Substitutions in a minibinder against an SH3b domain-containing protein

The target is an SH3b domain-containing protein from Alphaproteobacteria. Its site spans several strands and their neighboring loops, with a mix of aromatic, aliphatic and charged side chains.

Target sequence: MATSASAGPTGAETGLPLPRFVSLSSDKVNVRAGPGTRYPIKWVFVRQGWPVEVIEEYELWRQIRDIEGAIGWVHRNLVSNRRTLIITDDVRAVYEEPDESSPVVLLAEPGVVGKLDECDGRWCEIEIAGLSGWLLASHFYGVYANEKIR

Starting minibinder, 91 residues: NKPEQEVVEEDGEKVVRVKLKAKVSSSGSNVDDLVDKLFSEMQKEYGEEAIKLGPKYMKKILAAGLTDETAPEFIAKLKEEFKADVIKALQ

Structure prediction before any mutation:
């Protein structure tokens, strides 16, 4: 984002873009009906590093939307700006180079989580199970179309 | 200590698979599961009127201090009260 004035909505608390991808920083994240501990818990995420989108901010709370479109509120300490991904639809190949003809490093089943390192708009360098490689951006949840990440 | 995902080798390839579901409904307790089911069923059956009355019944649940042992009977009785309230409000 070059400037905030015309680039789209930003979070009232952070000034960061909305929506934006973040990841869960704990293996127990209560997702609540509203922005406060007085609101009931709707569900609990139990996978650390799970990517979600922040879609609103209110004080110490972030409204998130997950891969299934479910919405709820989490405390800001339970999200991190570290980018992660979820493999979608099918078993996907991670390659040695950003080239489908290069050797496969690993295969990952749908639902597998990895770390995002870099993206050139079509390919992302990622890490799954301690192994680095290249993955097509269209094969996972966690990145916007044509997003470049350095 | 159970891993969220694991690596296996199949035909000389490393395959990573999921071991743990991402979500546990209603905080993962039996009480929370019963509470979520109550509100979900009431909202499905009665719509907006159940949503309007939800806070009243949530307050009763929180005040009751339910345990896994006491929750099924309490929730069953509460559901009947909730239904009666909704039906009265619709008339």
């Amino acid at each position: 984002m070059a400037t905030s004035a015309s680039a789209g909505p930003t979070g009232a608390e952070t000034g960061l873009p909305l929506p934006r991808f973040v990841s869960l920083s704990s293996d127990k994240v209560n997702v609540r009906a509203g922005p406060g501990t007085r609101y009931p818990i709707k569900w609990v995420f139990v996978r650390q590093g799970w990517p979600v989108e922040v879609i609103e901010e209110y004080e110490l709370w972030r409204q998130i939307r997950d891969i299934e479109g479910a919405i709820g509120w989490v405390h800001r300490n339970l999200v991190s700006n570290r980018r992660t991904l979820i493999i979608t639809d099918d078993v996907r190949a991670v390659y040695e180079e950003p080239d489908e003809s290069s050797p496969v490093v690993l295969l990952a089943e749908p639902g597998v989580v990895g770390k995002l390192d870099e993206c050139d708009g079509r390919w992302c360098e990622i890490e799954i199970a301690g192994l680095s490689g290249w993955l097509l951006a269209s094969h996972f949840y966690g990145v916007y179309a044509n997003e470049k990440i350095r | 200590n159970k891993p969220e995902q694991e690596v296996v080798e199949e035909d000389g390839e490393k395959v990573v698979r999921v071991k743990l579901k991402a979500k546990v409904s209603s905080s993962g307790s039996n009480v929370d599961d019963l509470v979520d089911k109550l509100f979900s069923e009431m909202q499905k059956e009665y719509g907006e009127e159940a949503i309007k009355l939800g806070p009243k019944y949530m307050k009763k649940i929180l005040a009751a201090g339910l345990t896994d042992e006491t929750a099924p009977e309490f929730i069953a009785k509460l559901k009947e009260e909730f239904k009666a309230d909704v039906i009265k409000a619709l008339q």

At the start, the binder's second and third strands pair with target backbone around Leu107 and Val44, respectively. All structures and binding effects here are computed predictions, and none has been measured. Each design is built on and compared with the parent sequence, meaning the best one so far.

Against the target, valine 24 to tyrosine makes for a worse predicted binder. In the third strand, Val24 hydrogen-bonds through its backbone to target Val44 and rests against target Val46. The variant has no reliable pose; the ring may be too bulky here. Valine stays.

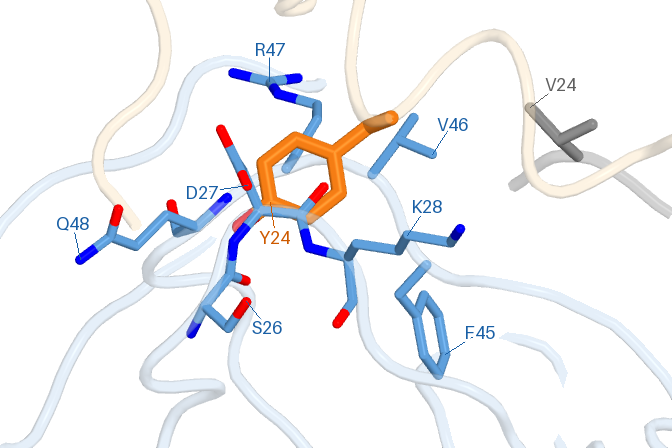
Valine 24 (gray) to tyrosine (orange), overlaid on the parent pose, with target Phe45, Val46 and Arg47 in blue. Only one of the repeated predictions is pictured each time, with dashes for its possible hydrogen bonds; the text goes by what most predictions agree on, which may be fewer bonds.

Arginine 17 to glutamate, placed in the parent sequence, shifts predicted binding unfavorably. Arg17, in the second strand, lies against target Glu109. The variant cannot be placed with confidence, so repulsion between the acids is only a plausible explanation. Arginine is kept.

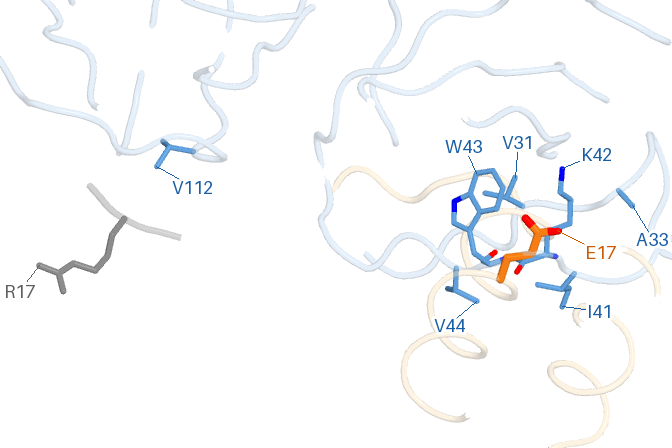
Arginine 17 to glutamate, overlaid on the parent pose, with target Trp43, Val44 and Val112.

Carrying glutamate 48 to lysine, the modelled complex appears far more stable than the parent's. Glu48, in the second helix, has no lasting target contact, whereas Lys48 forms a salt bridge with target Glu56. Binder Asp32, Asp36 and Met58 also gain contacts with target Pro40, Ala33 and Arg38, respectively. Replacing a like charge with an opposite one probably helps both helices settle onto the target. This design becomes the parent sequence.

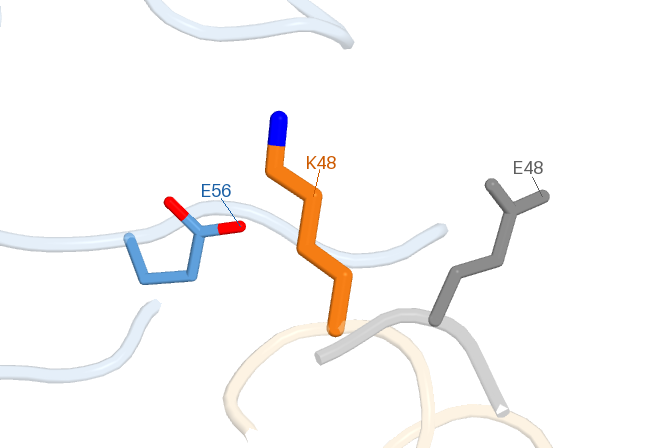
Glutamate 48 to lysine beside target Glu56, with the old binder overlaid on the new pose.

Glutamate 4 to isoleucine is predicted to make a worse binder. Glu4, in a loop, forms a salt bridge with target Arg47 and a hydrogen bond to the backbone of target Gln48. Isoleucine still touches Arg47 but can make neither polar interaction. Binder Leu20 also loses its contacts, while Gln5 and Ala22 gain some, so no single cause stands out. The substitution is dropped.

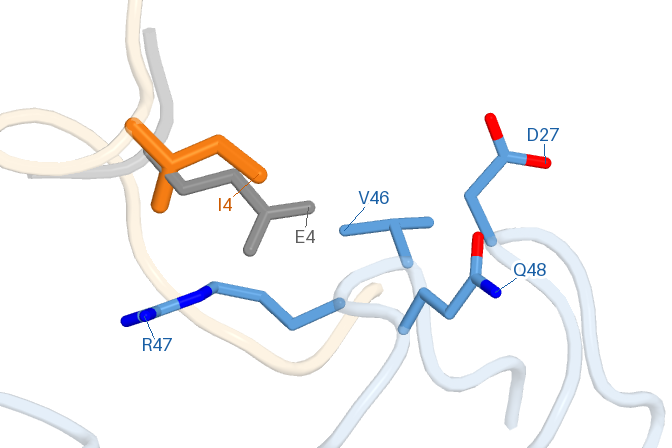
Glutamate 4 to isoleucine, with target Val46, Arg47 and Gln48.

In the parent sequence, glutamine 43 to isoleucine shifts computed binding sharply for the worse. From the first helix, Gln43 hydrogen-bonds to target Trp73 and the backbone of target Ala33. Isoleucine only grazes these residues, which suggests that the site needs the reach and hydrogen bonding of the amide. Glutamine stays.

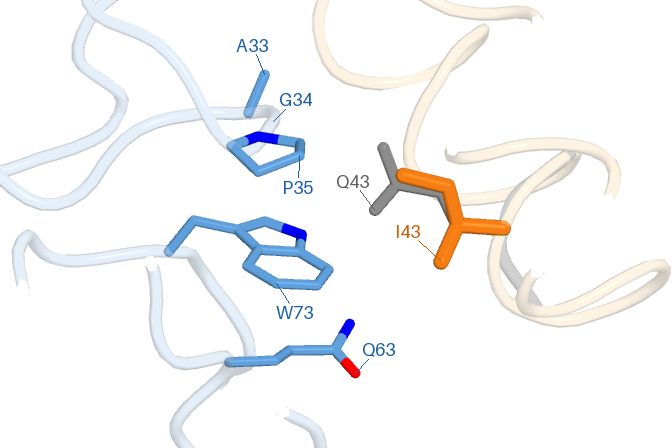
Glutamine 43 to isoleucine, with target Ala33, Gln63 and Trp73.

With leucine 20 to phenylalanine, the modelled complex appears about as stable as the parent's. Leu20, in a loop, lies on target Val46 and Arg47; phenylalanine keeps no steady contact. Binder Glu4 loses its salt bridge and hydrogen bond, while Ala22 gains contact with target Arg47. Similar losses accompany Ile4, so they do not by themselves explain that earlier result. The parent sequence is unchanged.

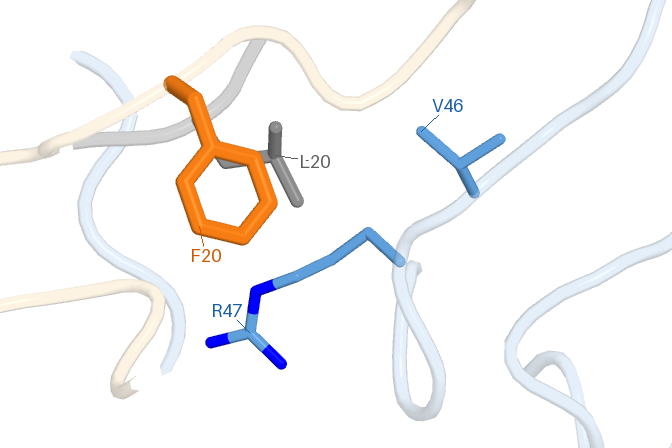
Leucine 20 to phenylalanine, with target Val46 and Arg47.

Arginine 17 to methionine makes for a far worse predicted binder. In the current parent, Arg17 forms a salt bridge with target Glu109. Methionine gives no dependable pose, perhaps because a nonpolar side chain is a poor neighbor for that carboxylate. Arginine is retained.

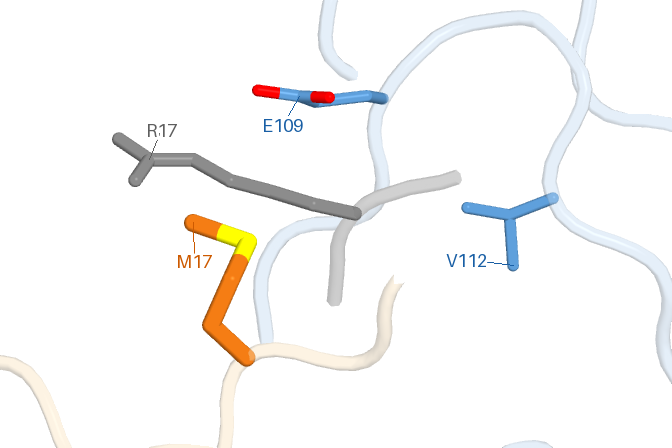
Arginine 17 to methionine, overlaid on the parent pose, with target Glu109 and Val112.

Lysine 23 to serine, introduced into the parent sequence, greatly weakens predicted binding. Lys23, in the third strand, lies against target Trp43 and Phe45 and pairs its charge with target Asp66 and Glu68. The variant's placement is uncertain, but short, neutral serine presumably can neither cover the rings nor reach the acids. Lysine stays.

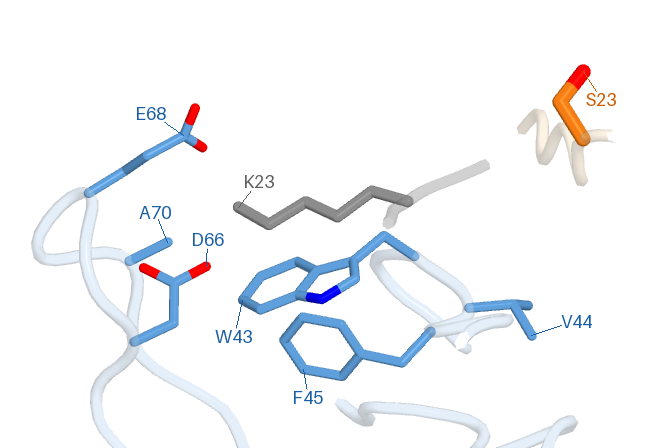
Lysine 23 to serine, overlaid on the parent pose, with target Trp43, Phe45, Asp66 and Glu68.

Carrying isoleucine 51 to aspartate, the computed complex appears far less stable. Ile51, in the second helix, sits against target Tyr58 and Trp73. Aspartate merely brushes target Leu60, the binder shifts, and its Val35 and Asp36 lose contacts. A small charged group likely suits this aromatic patch poorly. The design is set aside.

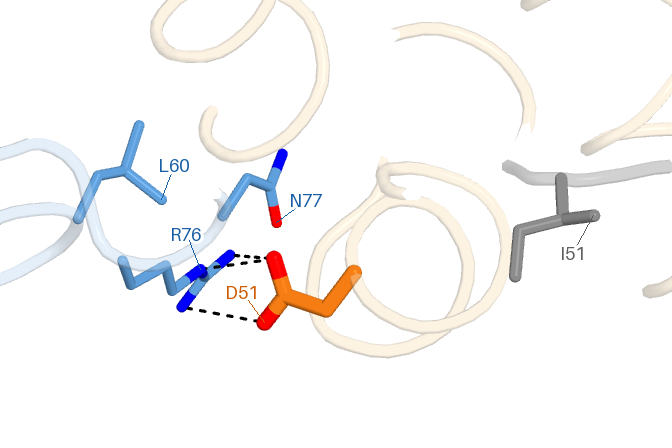
Isoleucine 51 to aspartate, with target Leu60, Arg76 and Asn77 and the old binder overlaid on the new pose.

Against the target, phenylalanine 39 to alanine is expected to make a far worse binder. Phe39, in the first helix, meets target Tyr39. Without the ring no trustworthy pose emerges, suggesting that this aromatic contact helps anchor the helix. Phenylalanine is kept.

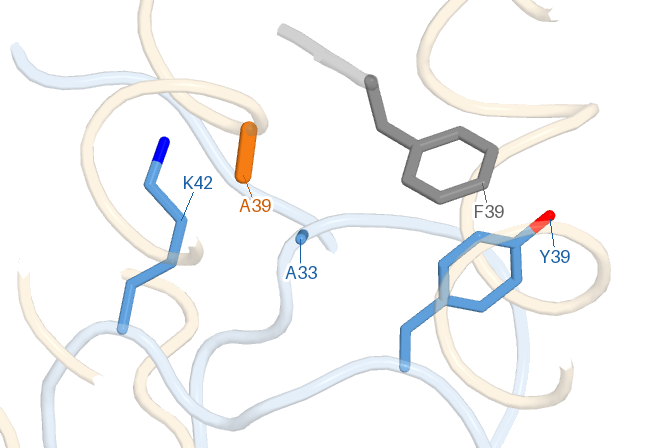
Phenylalanine 39 to alanine, overlaid on the parent pose, with target Ala33, Tyr39 and Lys42.

Glutamate 4 to phenylalanine, aspartate 32 to serine and aspartate 36 to valine, placed together in the parent sequence, shift predicted binding favorably. Phe4 trades glutamate's polar interactions for packing on target Val46 and Arg47, which binder Leu20 ceases to touch. In the first helix, Ser32 only skims target Pro40, where aspartate rested. Val36 gives up a salt bridge to target Lys42 but still touches it and Ala33, and adds Pro40. Better nonpolar packing may explain the gain, though no one substitution can be credited. All three carry forward.

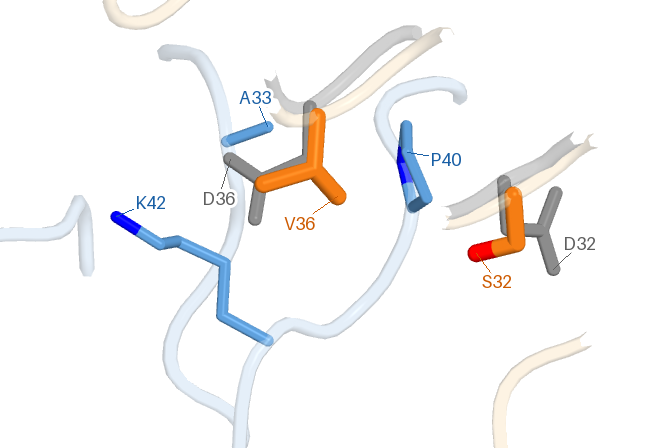
Aspartate 36 to valine and aspartate 32 to serine, with target Ala33, Pro40 and Lys42.

With serine 40 to aspartate, the modelled complex appears more stable than its parent. Ser40, in the first helix, hardly reaches target Lys42, while Asp40 forms a salt bridge with it. This plausibly restores the charge partner that Asp36 supplied from a helical turn away. Binder Ser26 loses a hydrogen bond to the backbone of target Ile41, but the design becomes the parent sequence.

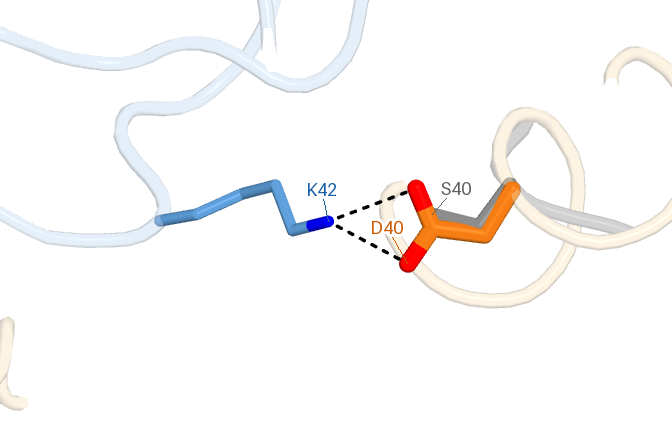
Serine 40 to aspartate, with target Lys42.

Together, asparagine 1 to glutamine, valine 24 to alanine and lysine 48 to glutamate make for a worse predicted binder. Neither residue at position 1 holds onto the target. Ala24 keeps the backbone pairing but loses target Val46, and Glu48 loses target Glu56. Binder Ser26 and Leu62 also part from target Ile41 and Arg38, respectively. The charge reversal probably contributes, given the isolated result at position 48, while alanine's share is unknown. None is kept.

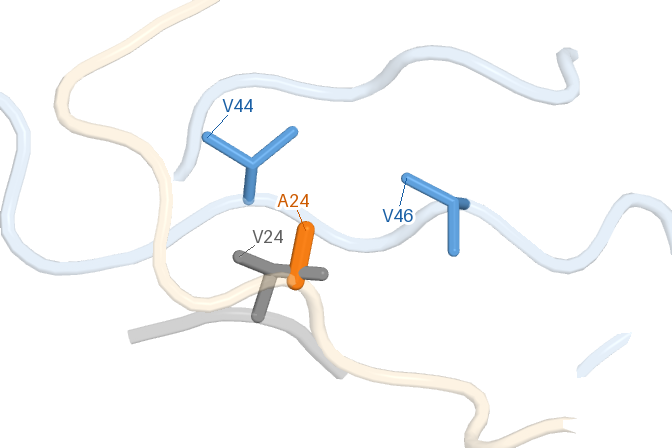
Valine 24 to alanine, with target Val44 and Val46.

Leucine 62 to isoleucine leaves predicted binding about where it is in the parent sequence. Either isomer reaches from the second helix to target Arg38, so this contact seems indifferent to where the side chain branches. Leucine remains.

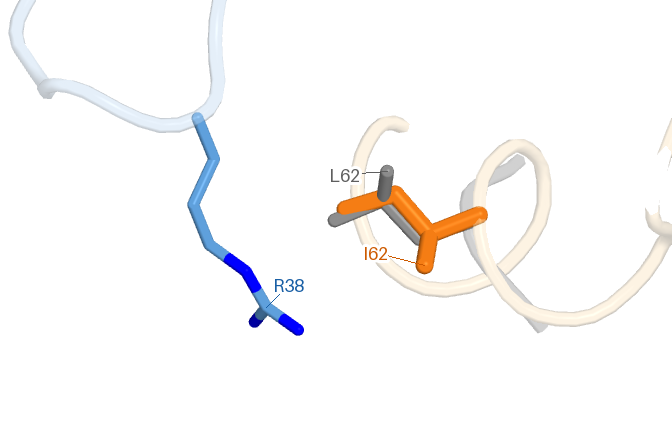
Leucine 62 to isoleucine, with target Arg38.

Carrying arginine 17 to asparagine, serine 25 to glutamine and serine 32 to asparagine, the computed complex appears about as stable as the parent's. Asn17 still touches target Glu109, without the salt bridge. Gln25, in the third strand, only grazes target Lys42 and Trp43, and Asn32 stays at the edge of target Pro40. A neutral polar residue may therefore suffice at position 17, although the other substitutions could mask a cost. The parent sequence stands.

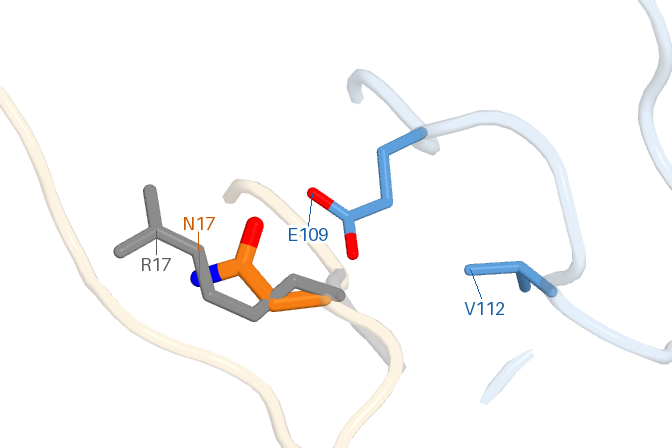
Arginine 17 to asparagine, with target Glu109 and Val112.

Isoleucine 51 to tyrosine makes for an essentially unchanged binder in the prediction. Tyrosine keeps the contacts with target Tyr58 and Trp73, reaches Pro35 and hydrogen-bonds to Glu56. Elsewhere, binder Ser26 regains its hydrogen bond to target Ile41, and Val36 loses target Ala33. Covering the aromatic patch seems to matter more than adding contacts around it. Isoleucine stays.

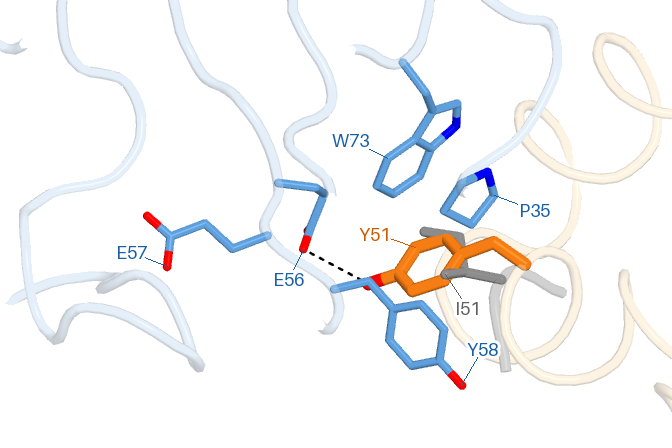
Isoleucine 51 to tyrosine, with target Pro35, Glu56, Tyr58 and Trp73.

The best design overall carries Phe4, Ser32, Val36, Asp40 and Lys48. It is predicted to bind far better than the start, with a confidently modelled interface.

Final sequence: NKPFQEVVEEDGEKVVRVKLKAKVSSSGSNVSDLVVKLFDEMQKEYGKEAIKLGPKYMKKILAAGLTDETAPEFIAKLKEEFKADVIKALQ

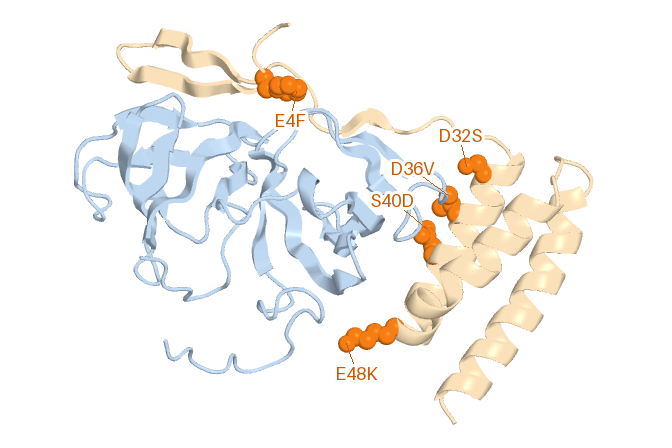
The final complex, with the target pale blue, the binder pale orange and side chains that differ from the start as orange spheres.

The predictions favor a binder that pairs its strands with the target backbone and matches the surrounding charges: lysine at 23 for target Asp66 and Glu68, lysine at 48 for target Glu56, and aspartate at 40 for target Lys42. On the helices, they favor phenylalanine at 39 against target Tyr39, hydrogen-bonding glutamine at 43, and isoleucine or tyrosine at 51 over target Tyr58 and Trp73. Valine suits position 24, and arginine, or possibly asparagine, suits 17. Binder Phe4, Ser32 and Val36 are favored as a set, while positions 20 and 62 tolerate the hydrophobic swaps tried.

The predictions disfavor acids at 17, 48 and 51, methionine at 17, isoleucine at 4 or 43, tyrosine at 24, and cutting back the side chains at 23 or 39.